Minibinder variants against the probable FK506-binding protein of Corynebacterium glutamicum

Target sequence: MEKPQIELPVGPAPEDLVISDIIVGEGAEARPGGEVEVHYVGVDFETGEEFDSSWDRGQTSQFPLNGLIAGWQEGIPGMKVGGRRQLTIPPEAAYGPEGSGHPLSGRTLVFIIDLISA

Starting binder: RRRRRRRFTERDFERVMRALREEGFLTEDFDEREFREWAERFFQSGGAPIYWNSEFLRGLSAEQKEEAYLLARDVIYEMIREQ

Co-folded model of the target and the binder:
């Protein structure tokens, strides 16, 4: 699999987490709070500017879901290994409202996540 | 395949803290315990989007908190590359 190109959703930013499967995997299922290994890329919903990518670092990221931003904790469970899922995450499930002290505070984020192991 | 990132050590944490202190980002109300937890998770995950509770930097402006995040992130990215 290769780094996806993200096409920004049309229309206003959603008020709640939006989960869209691009590829439904056939392998092990990610469980709430479980440890997962992913590739991902993230862009700003409004500008399309990429702010993070495991693809560009040349390594997958592996971690327990507990401790991640809320949109990942809620949006990754149910993915199966080999799957690709798009998450559109409102600020309250990402880095908080504007003024919350993170460079992405106040931003709606779009991630495409590939589940590599679970 | 077993790929393991080395453990985040007290010396690693001191390196992050020194950078923040040198730039004046540590306040009297700094919550060192919560910041260490964030830093450790951020390192161990290889830079994944770990929840960021900027209130451990109480006393800084929102802009200063953003600058502190970027500094800590960059120091930790360097540690990740040094593996």
């Amino acid at each position: 699999m290769e780094k996806p190109q993200i096409e920004l959703p049309v229309g206003p930013a959603p008020e709640d987490l939006v989960i869209s499967d691009i590829i439904v995997g056939e392998g092990a299922e990610a469980r709430p709070g479980g440890e997962v290994e992913v590739h991902y890329v993230g862009v700003d919903f409004e500008t399309g500017e990429e702010f993070d990518s495991s693809w560009d670092r040349g390594q997958t990221s592996q971690f327990p879901l507990n401790g991640l931003i809320a949109g990942w904790q809620e949006g990754i469970p149910g993915m199966k290994v080999g799957g690709r899922r798009q998450l559109t995450i409102p600020p309250e499930a990402a880095y908080g409202p504007e003024g919350s002290g993170h460079p992405l505070s106040g931003r709606t984020l779009v991630f495409i996540i590939d589940l590599i192991s679970a | 395949r077993r790929r393991r990132r080395r453990r985040f050590t007290e010396r690693d944490f001191e390196r992050v803290m020194r950078a923040l202190r040198e730039e004046g980002f540590l306040t009297e109300d700094f919550d060192e315990r919560e910041f260490r937890e964030w830093a450790e998770r951020f390192f161990q995950s290889g830079g994944a989007p770990i929840y960021w509770n900027s209130e451990f930097l109480r006393g800084l402006s929102a802009e200063q908190k953003e600058e502190a995040y970027l500094l800590a992130r960059d120091v930790i990215y360097e540690m990740i590359r040094e593996q």

Every structure and binding effect described here was predicted by computation, not measured.

With Q44S, P49M and Y69L in place, predicted binding was far weaker than for the starting design, which remained the current lead. The binder's loop residue Pro49 had nestled against target Tyr40, Ile69 and Trp72, while Tyr69 in helix 3 had rested on target His102 and Pro103. Gln44 in helix 2 had only grazed the target. The variant could not be placed reliably. Losing the rigid proline may have disordered the loop, but no edit was tested alone.

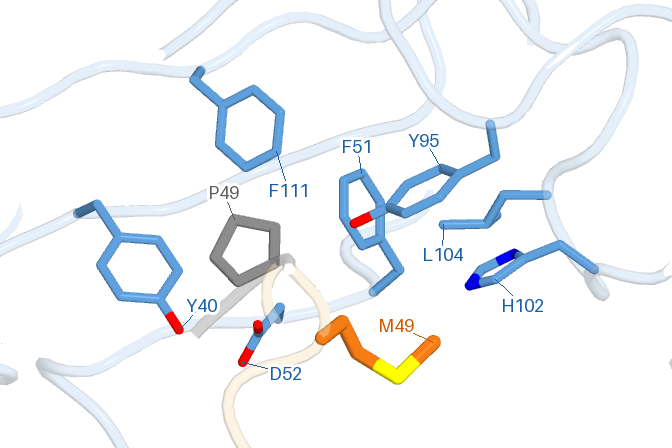
P49M, with the old side chain in gray, the new one in orange, and target residues including Tyr40, Tyr95 and Phe111 in blue. Throughout, dashed lines are the polar contacts of just the one model drawn; the discussion ignores those that don't recur across predictions.

When Y69T was introduced into the current lead, predicted binding declined. Threonine still touched target His102 and Pro103, but probably covered them less well than an aromatic ring. Nearby, binder Trp52 lost its hydrogen bond to the backbone of target Gly101.

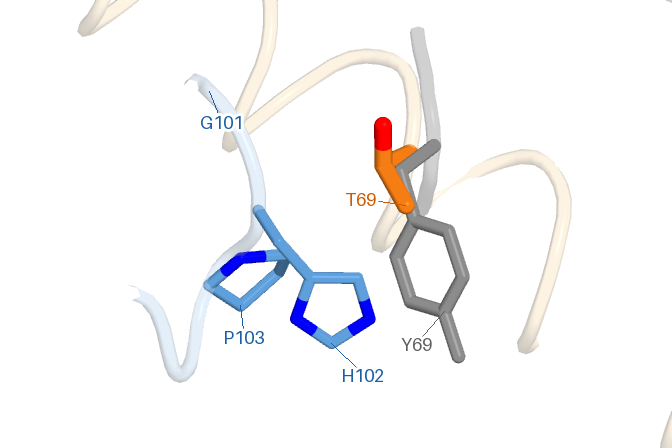
Y69T beside target Gly101, His102 and Pro103.

The loop edit Y51W seemed not to matter for predicted binding and was not kept. Tryptophan preserved the backbone hydrogen bond with target Gly67 and reached target Tyr95, but the added packing brought no evident benefit.

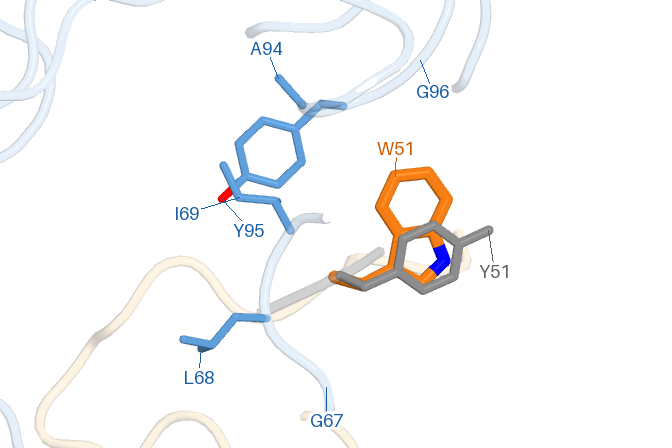
Y51W with target residues including Gly67, Leu68 and Tyr95.

With G46E in the same loop, modelled binding was about the same as for the current lead, so glycine stayed. Both residues hydrogen-bonded to target Arg57 through their backbone, which may explain why the acidic side chain made little difference.

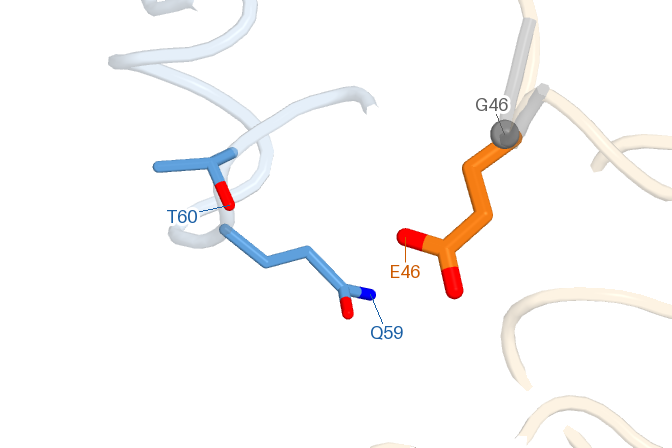
G46E near target Gln59 and Thr60.

When I50L, Y77R and R81M were introduced together, predicted binding improved, and this variant became the current lead. In binder helix 3, Tyr77 had only brushed the target and Arg81 had made no lasting contact. Arg77 now formed a salt bridge with target Asp52, although close to the like charge of target Arg57, against which binder Met81 lay. Loop position 50 stayed in light contact, while neighbouring Pro49 gained packing against target Phe111. Any of these changes could have contributed.

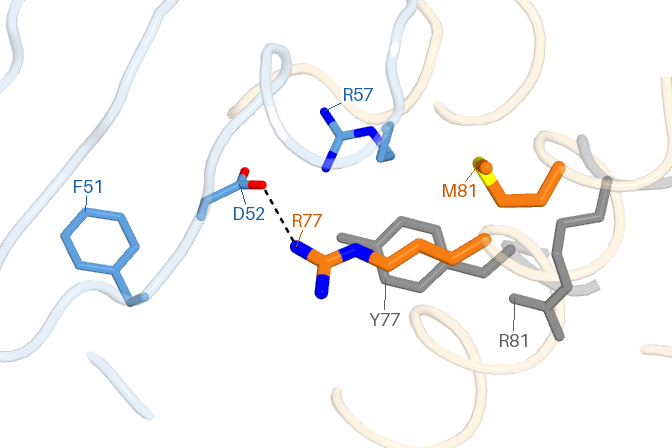
Y77R and R81M with target Phe51, Asp52 and Arg57.

The helix 3 edits K65Q, E66N and M81D seemed to hurt predicted binding and were dropped. Binder Gln65 still touched target Gly101, and Asn66 traded its contact there for a hydrogen bond to the backbone of target His102. Binder Asp81 hardly reached target Arg57 despite their opposite charges. The binder's loop also lost packing against target Ile69, Tyr95 and Phe111, so reduced nonpolar contact was a plausible cause.

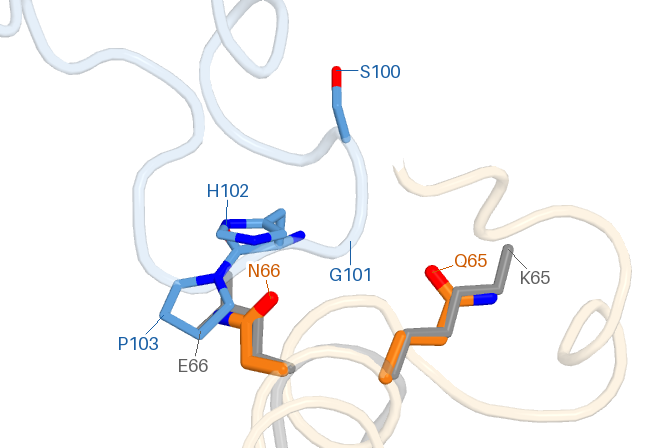
E66N and K65Q beside the target loop from Ser100 to Pro103.

With S45F, G47R, S54T and L70I in place, computed binding was far weaker than for the current lead, which was retained. Binder Ser45 in helix 2 had made backbone hydrogen bonds to target Ser61 and Gln62. Loop residues Gly47 and Ser54 had bonded to target Tyr40 and Ser100, respectively, and Leu70 in helix 3 had touched target Pro103. No dependable arrangement of the complex emerged, so crowding by the bulky residues at 45 and 47 was only a possible explanation.

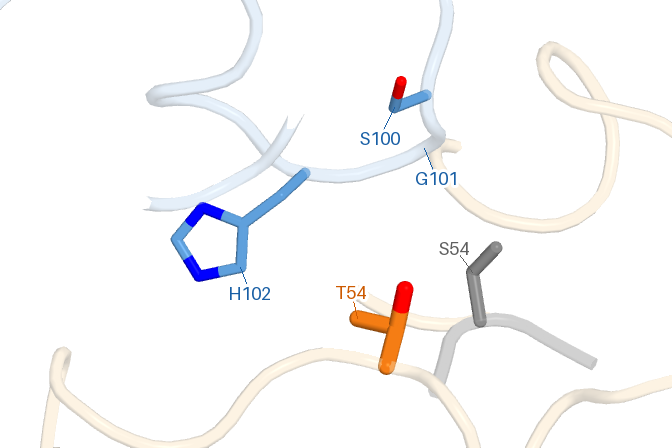
S54T near target Ser100, Gly101 and His102.

When T27S, R77Y and M81R were introduced, predicted binding held steady, and the current lead stood. Binder loop position 27 made no stable contact either way. Tyr77 gave up the salt bridge to target Asp52 but leaned on target Arg57, perhaps replacing the packing lost with Met81. That both helix positions could revert without evident cost suggested that I50L had contributed to the earlier gain, although it was never tested alone.

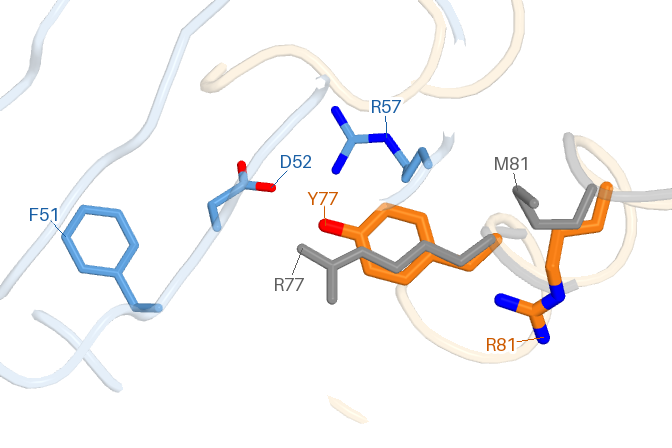
R77Y and M81R with target Phe51, Asp52 and Arg57.

The single edit Y51K seemed to help predicted binding and was carried forward. Lysine kept the backbone hydrogen bond with target Gly67 and added contact with target Leu68. Its slender, flexible side chain may have fitted this stretch of the target better than the rings of tyrosine or tryptophan.

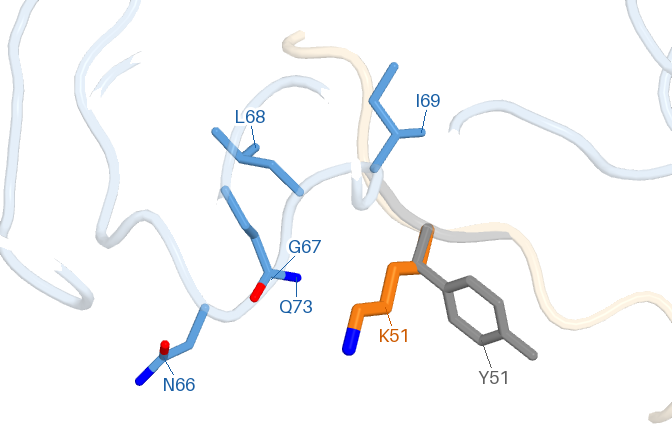
Y51K with target residues including Asn66, Gly67 and Leu68.

With R3H, R41N, K65V and E67L in place, predicted binding was stronger than for the current lead, and all four edits were kept. Asn41 in binder helix 2 lay against target Phe63, where arginine had made no lasting contact. Val65 touched target Gly101 as lysine had, while binder positions 3, near the N-terminus, and 67, in helix 3, stayed unengaged. The binder's loop gained hydrogen bonds to target Arg57 and Asn66, and its Leu50 replaced Ala48 against target Phe63. The loop may have been seated better, but no single edit could be credited.

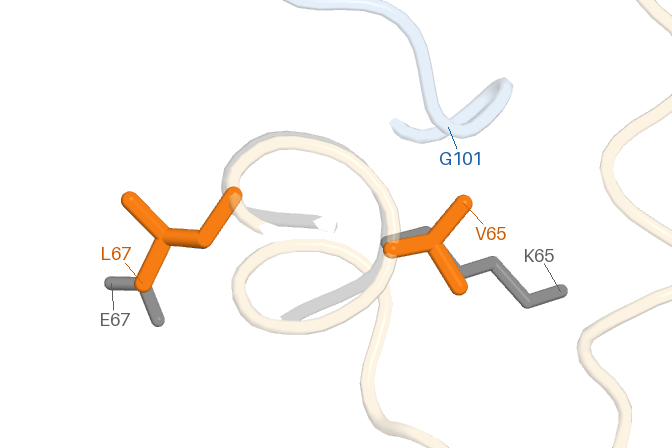
K65V and E67L with target Gly101.

When G47N, L70I and R77E were introduced, modelled binding declined sharply, and the variant was set aside. Binder Glu77 lost the salt bridge and may have been repelled by target Asp52. Asn47 kept the backbone bond to target Tyr40 and touched Asp52, but the binder's backbone from 45 to 47 lost its bonds to target Arg57 and Gln62, suggesting little room for a side chain at 47. Binder Ile70 still met target Pro103.

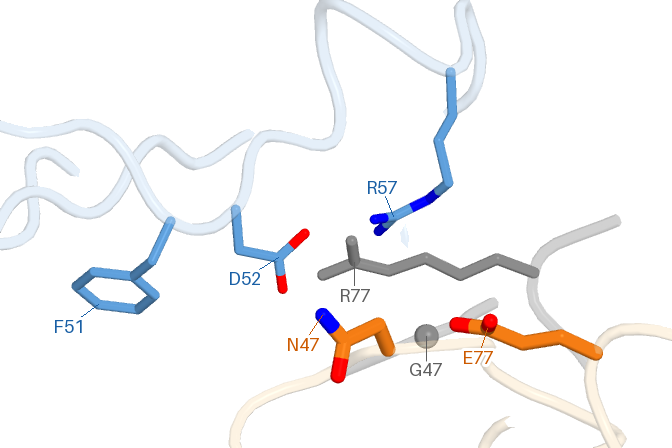
G47N and R77E with target Phe51, Asp52 and Arg57.

The combination S45L, A48Y, K51S and Y69N seemed to hurt predicted binding badly and was not kept. Binder Ser45 had sat against target Phe63, Ala48 had skimmed target Tyr40 and Leu68, Lys51 had bonded to target Asn66 and Gly67, and Tyr69 had covered target His102 and Pro103. The new placement was too uncertain to interpret. Enlarging two small residues while shortening two contacting ones could have disturbed several patches at once.

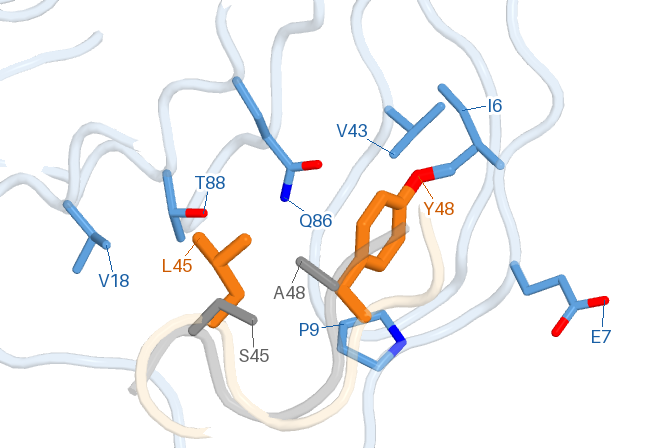
A48Y and S45L, with the old binder laid onto the new pose, near target residues including Ile6, Val18 and Val43.

With K51P in place, predicted binding was weaker than for the current lead, so lysine stayed. Proline touched target Leu68 and Ile69, but the hydrogen bonds to target Asn66 and Gly67 disappeared. Tyrosine, tryptophan and lysine had all kept the backbone bond with Gly67, which pointed to proline's lack of an amide hydrogen as the likely cause.

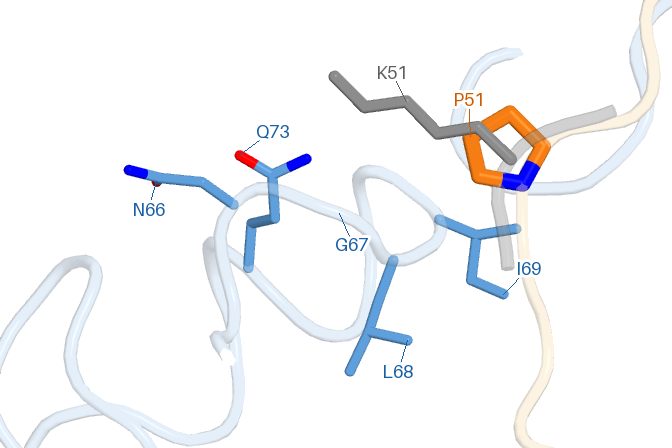
K51P with target residues including Asn66, Gly67, Leu68 and Ile69.

When N41R, V65I and R77Y were introduced, predicted binding fell steeply, and the edits were discarded. Binder positions 41 and 50 both let go of target Phe63, and Pro49 lost its packing against target Tyr40. Binder Ile65 still touched target Gly101, and Tyr77 exchanged the salt bridge for hydrogen bonds to target Asp52 and Arg57. Arg41 and Tyr77 had both been tolerated in earlier designs, so the contacts did not fully explain the size of the loss.

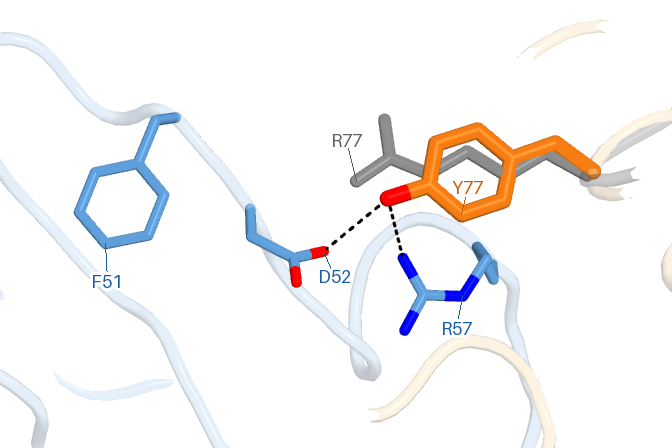
R77Y with target Phe51, Asp52 and Arg57.

The best design overall carried R3H, R41N, I50L, Y51K, K65V, E67L, Y77R and R81M. It was predicted to bind far better than the starting design, with a confidently modelled interface.

Final binder: RRHRRRRFTERDFERVMRALREEGFLTEDFDEREFREWAENFFQSGGAPLKWNSEFLRGLSAEQVELAYLLARDVIREMIMEQ

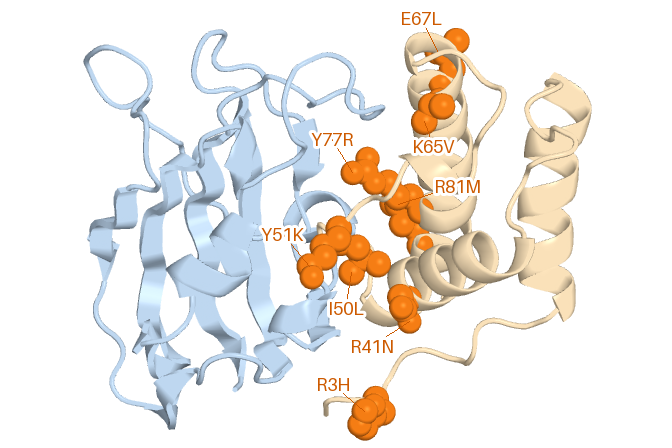
The whole final complex, with the target in pale blue, the binder in pale orange and side chains that differ from the start as orange spheres.

The predictions favored a binder loop that set Pro49 against target Tyr40, Ile69 and Trp72, flanked by backbone hydrogen bonds from binder positions 45, 46, 47 and 51. Small residues at 45, 47 and 48 looked safest, although these were only changed alongside other edits, whereas 46 tolerated glutamate. Position 51 did best with lysine and appeared to need its amide hydrogen. Binder Asn41, Ser45 and Leu50 surrounded target Phe63 in the best design.

Along the target loop from Gly101 to Pro103, the favored design placed aromatic Trp52 and Tyr69, supported by Val65, Glu66 and Leu70. Near target Asp52 and Arg57, binder Arg77 with Met81 did about as well as Tyr77 with Arg81. The predictions argued most directly against proline at binder position 51 and threonine at 69. From combined edits only, they also cautioned against replacing Pro49, adding bulk at 45, 47 or 48, and placing acidic residues at 77 or 81.